The starting design was an antibody Fv against a bacterial UPF0175 family protein, and the prediction could not settle on how it sat against that target. Nothing was measured in a lab: the structures were computed, and each effect was called from a prediction of the interface.

Target: MSTSALRVDLPLGLSEDEAKLLLAVKLYEVGKVSLGQAAKIAGFSKRTFMEILGRYKVPIFAYSPEELRQELGL

Starting Fv: VH: QVQLQQSGPRLVRPSQTLSLTCAISGDSISRIFSDWNWIRQSPSRGLEWLGYTYYYEGWRNDYAVSVKSRITVNPDTSRNQFTLQLNSVTPEDTALYYCARSEIRIPFAYWGQGTLVTVSS VL: QSALTQPASVSGSPGQSITISCTGTSSEVRYWESVSWYQQHPDKAPKVLLYYVSNRPSGVSSRFSGSKSGNTASLTISGLQAEDQADYHCSSLLNPTTVVFGGGTKLTVL

Modelled complex:
């Protein structure tokens, strides 16, 4: 459950979903949130969020290769 | 609102290259997290995803295995459009071709009007 | 070559509920959370009905609902109307970057 909310005015042409995804990716990338927290911010399952990170070449830290396979259900 | 308008020839001879264009209005082709797809439809195969292009730190592509050796999807940022090139076509490539935009959460949220392409001599 | 399995046709009477299934192999359902459904009227492009199994885009009637269980995803249309007569397609990610469609289902409203 979130303990705070963020209100921002977005410029025309930037959707709420895009803003949430960019925020989540950057917060994860700089180590401010866990993978699960970032996925929740972006509005995706952890599995889907990991695929997004891979697509945009954002490293996934704190997982061994075996842990990552298990998280993705491989 | 985003709109996709297709153009291109409707008849292509076997062994030639099928080329179609999808013009985008209402948004930029360079918008991050948007995928610009080609999909075709035929009575024997139904809907068949062919591939896409998208922008993230440069242009990227991914293609369906079935056409990977023959397909290219190219963006044209100056005209805000993208193209399909399918080389070495055969009559099996006869289909109704669609372009489509996928958004972050909604795959294939917008579709072009469709272009029926017949491959015949 | 691979396509998700859908029944070729289903039928129902106005006011009834019908369900259209979409079944994949174990490899095809690795990304089953990504299942989407499209409605296609004759001579028109497909239109998204549902994404991520059960979410409706703005403007899509709540009569359309989705679910999944095991290797099968389902589209349910309640309160069937004549306008629902169309082809219905499911899709899913095969892997992070590629997509597969089902074979399509023709719905006839009796």
């Amino acid at each position: 459950m979130s303990t705070s909310a963020l209100r921002v005015d977005l410029p025309l042409g930037l959707s709420e979903d895009e803003a949430k995804l960019l925020l989540a990716v950057k917060l994860y990338e700089v180590g401010k949130v866990s993978l699960g927290q970032a996925a929740k911010i972006a509005g995706f399952s952890k599995r889907t969020f990991m695929e997004i990170l891979g697509r945009y070449k954002v490293p996934i830290f704190a997982y061994s290769p075996e842990e990552l396979r298990q998280e993705l259900g491989l | 609102q985003v709109q996709l308008q297709q153009s291109g020839p409707r008849l292509v001879r076997p062994s030639q290259t099928l080329s179609l264009t999808c013009a985008i209005s209402g948004d930029s082709i360079s918008r991050i997290f948007s995928d610009w797809n080609w999909i075709r439809q035929s009575p024997s195969r139904g809907l068949e995803w062919l591939g896409y292009t998208y922008y993230y730190e440069g242009w990227r592509n991914d293609y369906a295995v079935s056409v990977k050796s023959r397909i290219t999807v190219n963006p044209d940022t100056s005209r805000n459009q993208f193209t399909l090139q399918l080389n070495s076509v055969t009559p099996e490539d006869t289909a109704l071709y669609y372009c489509a935009r996928s958004e972050i959460r909604i795959p294939f949220a917008y579709w072009g009007q469709g272009t029926l392409v017949t491959v015949s001599s | 070559q691979s396509a998700l399995t859908q029944p070729a046709s289903v039928s129902g009477s106005p006011g009834q509920s019908i369900t259209i299934s979409c079944t994949g192999t174990s490899s095809e359902v690795r990304y089953w959370e990504s299942v989407s459904w499209y409605q296609q009227h004759p001579d028109k492009a497909p239109k998204v009905l549902l994404y991520y199994v059960s979410n409706r885009p703005s403007g899509v009637s709540s009569r359309f609902s989705g679910s999944k269980s095991g290797n099968t995803a389902s589209l349910t249309i309640s309160g069937l109307q004549a306008e629902d007569q169309a082809d219905y397609h499911c899709s899913s990610l095969l892997n992070p970057t590629t997509v597969v469609f089902g074979g399509g289902t023709k719905l006839t409203v009796l």

HC and LC mark the binder's heavy and light chains. Numbering runs sequentially along each chain rather than following an antibody scheme.

The first mutant, HC Tyr54 to His, gave a large gain in predicted affinity. The Fv now had a definite pose, with this CDR-H2 histidine resting against target Arg55 and Tyr56. The smaller ring may have fitted that stretch of helix more easily, though there were no reliable tyrosine contacts to compare. This became the running best.

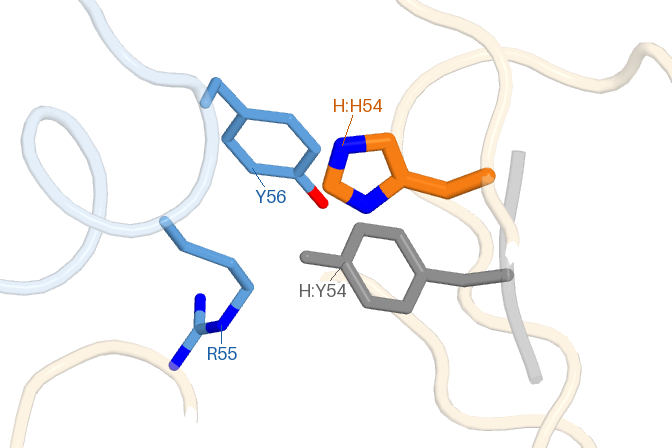
HC Tyr54 to His beside target Arg55 and Tyr56, with the old side chain gray, the new one orange and target residues blue. Here and below, any dashes link polar atoms that lie close in one sampled model; the text follows the consensus of the predictions, so the two can differ.

HC Ile32 to Val with LC Glu33 to Tyr was a large predicted regression from the running best. In CDR-H1, Ile32 had touched target Leu22, while Glu33 in CDR-L1 had hydrogen-bonded to target Ser45 and Thr48. The mutant could not be placed reliably and was dropped. Either shorter hydrophobic reach or altered hydrogen bonding could have been responsible.

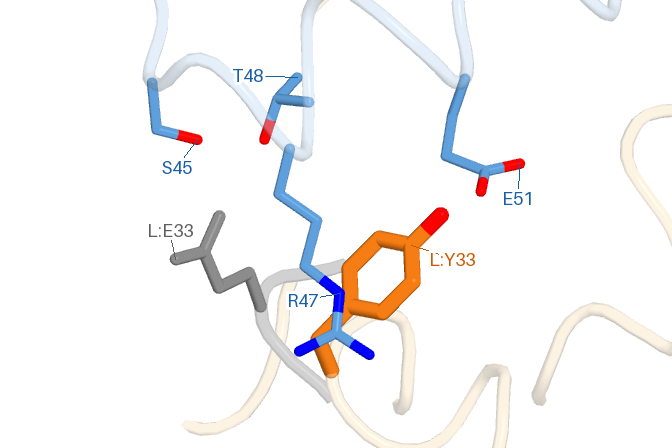
LC Glu33 to Tyr near target Ser45, Arg47, Thr48 and Glu51.

Take HC Ile32 to His with HC Phe33 to Leu. The pair hurt predicted binding badly, left the pose uncertain and was discarded. HC Phe33 had nestled among target Glu18, Leu21, Leu22 and Tyr56, with HC Ile32 also on Leu22. That largely greasy patch plausibly suited isoleucine and a broad ring better than a polar histidine and a smaller leucine.

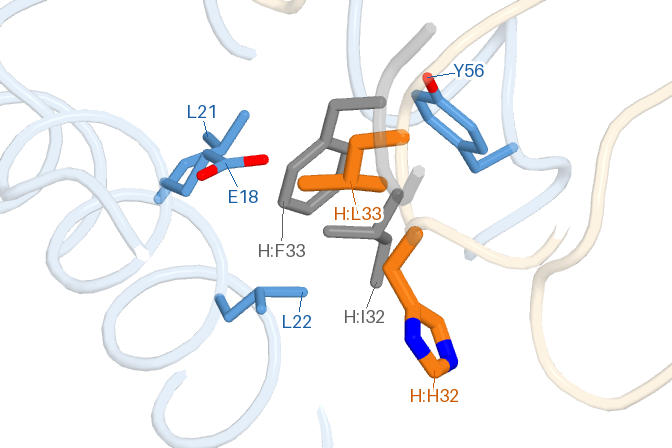
HC Ile32 to His and Phe33 to Leu among target Glu18, Leu21, Leu22 and Tyr56.

Relative to the running best, HC Arg105 to Thr with LC Glu33 to Arg made a far poorer predicted binder, with no dependable pose. Arg105 in CDR-H3 had formed a salt bridge with target Asp17, lain against Phe44 and hydrogen-bonded to the backbone of Ala42 and Gly43. Threonine has neither that reach nor that charge, but the simultaneous LC charge reversal may also have mattered. Neither was kept.

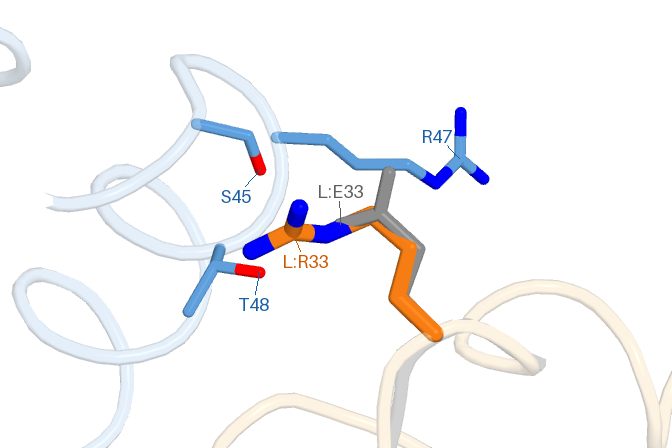
LC Glu33 to Arg, overlaid on the earlier pose, near target Ser45, Arg47 and Thr48.

The mutant combining HC His54 to Arg and LC Leu93 to Ser showed far poorer predicted binding and was set aside without a settled pose. HC His54 had sat against target Arg55 and Tyr56, whereas Leu93 in CDR-L3 had only grazed target Glu51 and Arg55. Repulsion between the new arginine and target Arg55 was a reasonable suspect, though not tested alone.

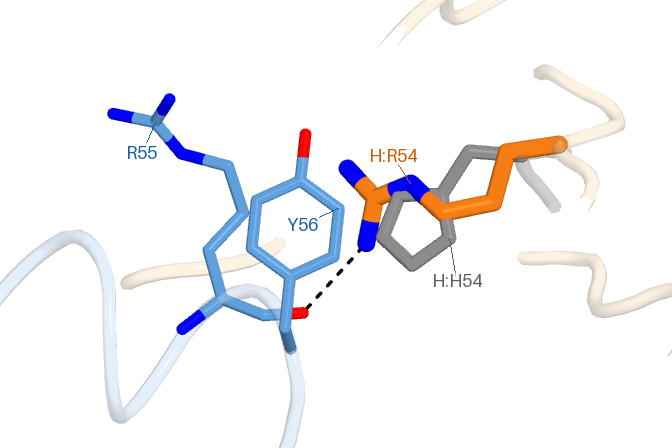
HC His54 to Arg beside target Arg55 and Tyr56.

In the model, HC Asp35 to Tyr with LC Tyr31 to Ala appeared to leave the Fv much worse at binding. HC Asp35 had made a salt bridge to target Arg55 and a hydrogen bond to Tyr56, and LC Tyr31 had leaned on target Glu51. Crowding by the new tyrosine was possible, but no trustworthy pose emerged to show it. The running best stood.

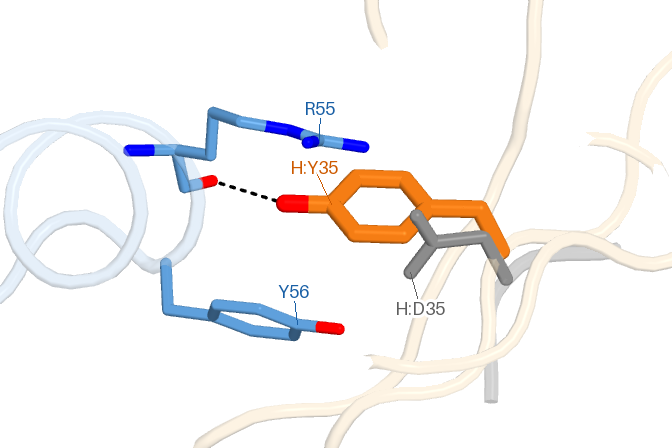
HC Asp35 to Tyr beside target Arg55 and Tyr56.

HC Asp35 to Leu with HC Arg60 to Asn gave a gain in predicted affinity, and both were carried forward. Leucine traded the aspartate's polar bonds for packing against target Arg55 and Tyr56. In CDR-H2, Arg60 had hydrogen-bonded to the target Tyr56 backbone and lain against Lys57, while asparagine merely brushed Lys57. New hydrogen bonds linked the HC Phe33 backbone to target Tyr56 and LC Ser34 to target Glu51, although LC Thr97 left target Arg55. The salt bridge was evidently dispensable here, perhaps because packing compensated.

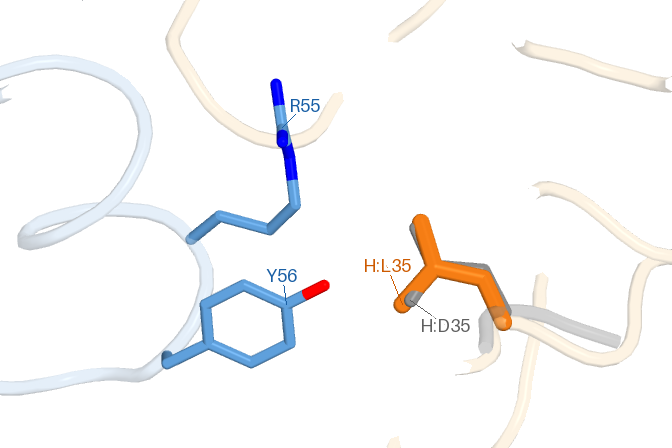
HC Asp35 to Leu beside target Arg55 and Tyr56.

Next came HC Ile104 to Arg with HC Arg105 to Lys, a steep predicted regression that left no convincing pose and was rejected. HC Ile104 had filled a spot among target Asp17, Glu18, Leu21 and Phe44. Despite the nearby acids, arginine may have been unwelcome against those hydrophobic side chains. Lysine kept the charge at HC 105 but lacked the flat guanidinium group that lets arginine spread its hydrogen bonds.

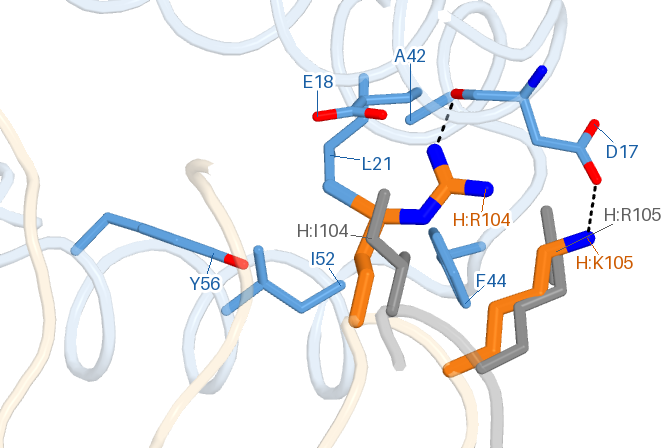
HC Ile104 to Arg and Arg105 to Lys near target Asp17, Glu18, Leu21, Ala42 and Phe44.

Consider HC Arg31 to Asn with LC Ser34 to His. This hurt predicted binding and was not kept. HC Arg31 had formed a salt bridge with target Glu18 and a hydrogen bond to the Gly13 backbone; asparagine made no lasting contact. LC His34 bonded to target Thr48 instead of Glu51. The pose shifted, so that target Tyr56 met HC Ile32 rather than HC Phe33 and Leu35, and the HC Tyr56 backbone bonded to target Lys57. The new contacts apparently did not repay the losses.

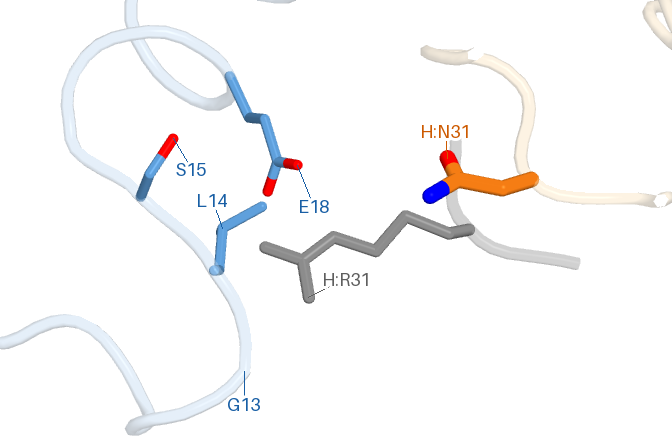
HC Arg31 to Asn near target Gly13, Leu14, Ser15 and Glu18.

Compared with the running best, LC Glu33 to Tyr with LC Ser34 to Leu made a poorer predicted binder, so both were dropped. Tyrosine settled against target Arg47 and Thr48, which the glutamate by then only skimmed, and bonded to the Arg47 backbone. Leucine touched target Glu51 without serine's hydrogen bond. That glutamate gained LC Leu93 but lost LC Tyr31 and Pro96, and HC Arg105 lost its bond to target Ala42. Depriving Glu51 of a polar partner may have outweighed the added contacts.

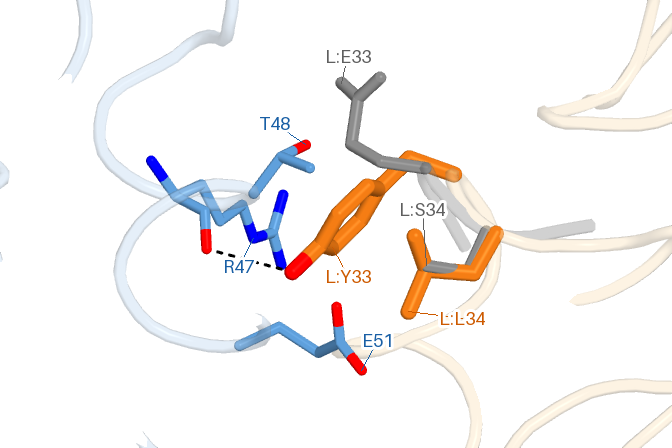
LC Glu33 to Tyr and Ser34 to Leu near target Arg47, Thr48 and Glu51.

The HC Phe33 to Met and LC Pro96 to Ala mutant showed much poorer computed binding, had no clear pose and went no further. It removed the ring from the target's Leu21 and Leu22 patch, along with a CDR-L3 proline that had contacted target Glu51 and Gly54 and bonded through its backbone to Arg55. Both replacements were more flexible, which may have loosened the fit.

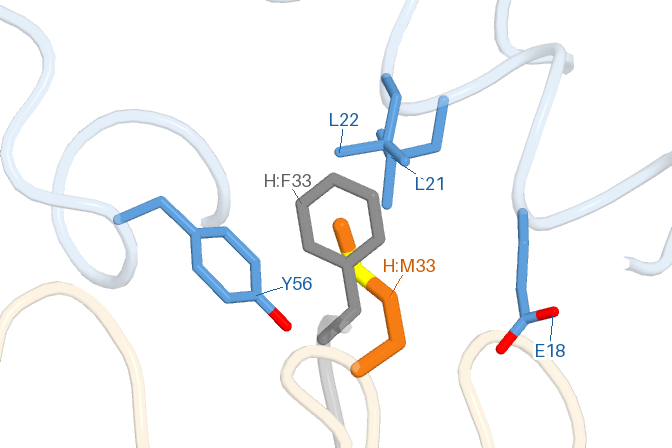
HC Phe33 to Met among target Glu18, Leu21, Leu22 and Tyr56.

As modelled, HC Arg31 to Tyr with LC Tyr31 to Gly left the Fv far worse at binding, and the running best stayed. The pair removed the charge that had paired with target Glu18 and the LC ring that had rested on target Glu51. With the pose unresolved, the lost salt bridge was only a candidate cause, though it fitted the earlier asparagine result.

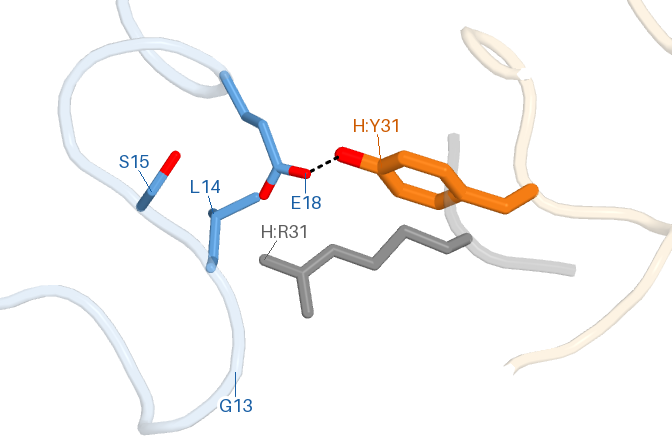
HC Arg31 to Tyr near target Gly13, Leu14, Ser15 and Glu18.

LC Glu33 to Asp with LC Ser34 to Asn brought a gain in predicted affinity and became the running best. The aspartate stayed peripheral, just grazing target Arg47. Asparagine kept the hydrogen bond to target Glu51 and added packing against it, and LC Thr97 returned to target Arg55. Offering Glu51 both kinds of contact, as neither histidine nor leucine had, plausibly helped, although the aspartate may have contributed.

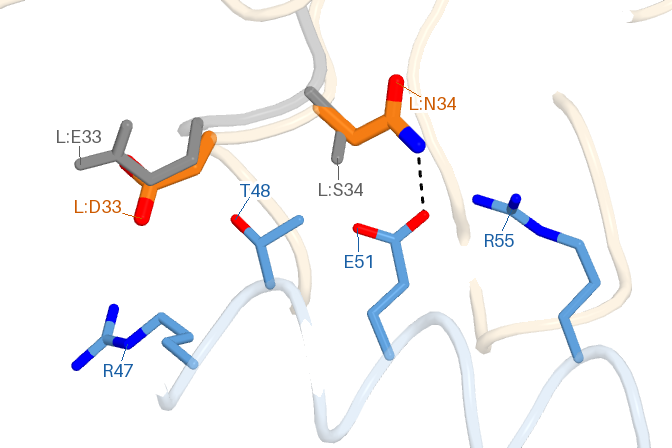
LC Glu33 to Asp and Ser34 to Asn near target Arg47, Thr48, Glu51 and Arg55.

HC His54 to Ile with LC Asp33 to Ser was a large predicted regression and was discarded. Isoleucine still touched target Tyr56, as histidine had, and serine exchanged a faint contact with target Arg47 for one with Thr48. Elsewhere, HC Leu35 came off target Tyr56 and LC Thr97 off target Arg55. These modest changes did not really explain so large a drop.

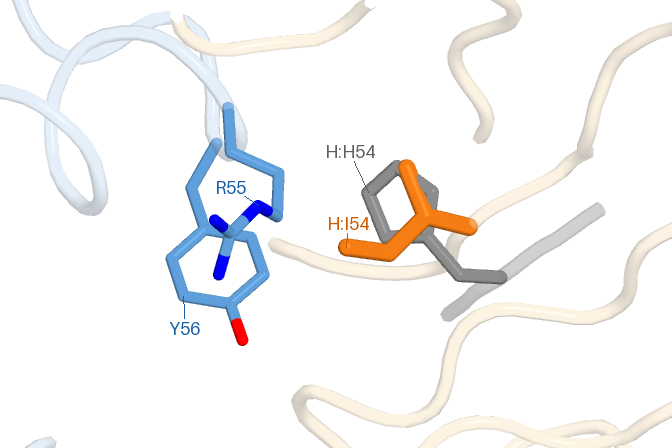
HC His54 to Ile beside target Arg55 and Tyr56.

Now take HC Phe33 to Tyr with HC Tyr56 to Trp. Together they hurt predicted binding severely, gave no credible pose and were not retained. Both original rings had touched the target's own Tyr56, and HC Phe33 had also covered target Leu21 and Leu22. Burying a hydroxyl there may have been costly, or the larger CDR-H2 ring may not have fitted.

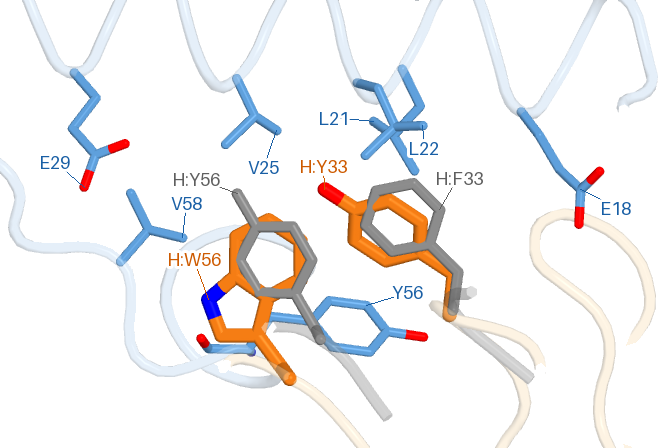
HC Phe33 to Tyr and Tyr56 to Trp near target Leu21, Leu22, Val25, Glu29 and Tyr56.

Relative to the running best, LC Arg30 to Gly with LC Tyr31 to His made a better predicted binder, and both were kept. LC position 30 had no persistent target contact before or after. LC His31 gave up the tyrosine's contact with target Glu51 and hydrogen-bonded through its backbone to target Arg47, while LC Trp32 moved onto Glu51. Glycine may have let CDR-L1 rearrange, but the two effects could not be separated.

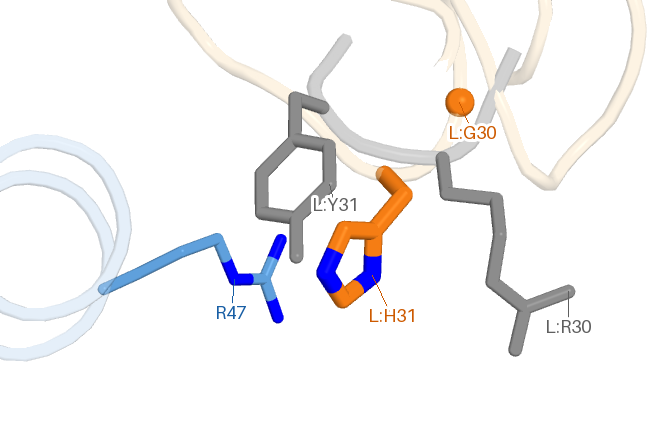
LC Arg30 to Gly and Tyr31 to His near target Arg47, with the old binder overlaid on the new pose.

That mutant was the best overall, with a confidently modelled interface and far better predicted binding than the start. It carried HC Asp35 to Leu, Tyr54 to His and Arg60 to Asn, plus LC Arg30 to Gly, Tyr31 to His, Glu33 to Asp and Ser34 to Asn.

Final Fv: VH: QVQLQQSGPRLVRPSQTLSLTCAISGDSISRIFSLWNWIRQSPSRGLEWLGYTHYYEGWNNDYAVSVKSRITVNPDTSRNQFTLQLNSVTPEDTALYYCARSEIRIPFAYWGQGTLVTVSS VL: QSALTQPASVSGSPGQSITISCTGTSSEVGHWDNVSWYQQHPDKAPKVLLYYVSNRPSGVSSRFSGSKSGNTASLTISGLQAEDQADYHCSSLLNPTTVVFGGGTKLTVL

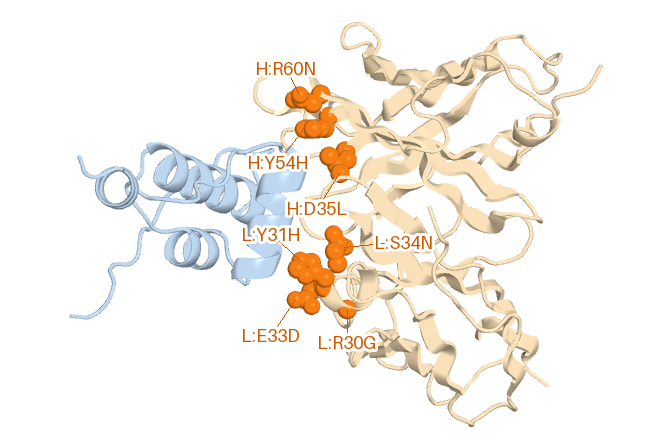
The final complex, with the target pale blue, the binder pale orange and side chains changed from the start as orange spheres.

For this target, the predictions favored a hydrophobic center with polar partners around it. HC Ile32, Phe33 and Ile104 covered the surface formed by target Leu21, Leu22, Phe44 and Tyr56, flanked by arginines at HC 31 and 105 that paired with target Glu18 and Asp17. Beside target Arg55 and Tyr56, they favored histidine at HC 54, the only mutation tested alone, and leucine at HC 35. Target Glu51 was best served by hydrogen bonds from LC Asn34 and Tyr52, with packing from LC Trp32, Leu93 and Pro96. HC Asp62 added a framework salt bridge to target Lys57.

The predictions disfavored mutants that replaced HC Phe33 or either arginine, even with a close relative, or that altered either central isoleucine. The same went for tyrosine, arginine or isoleucine at HC 54, tyrosine at HC 35, and side chains at LC 34 that gave up the Glu51 hydrogen bond. Nearly all of those came in pairs, so the blame on any single residue remained an inference.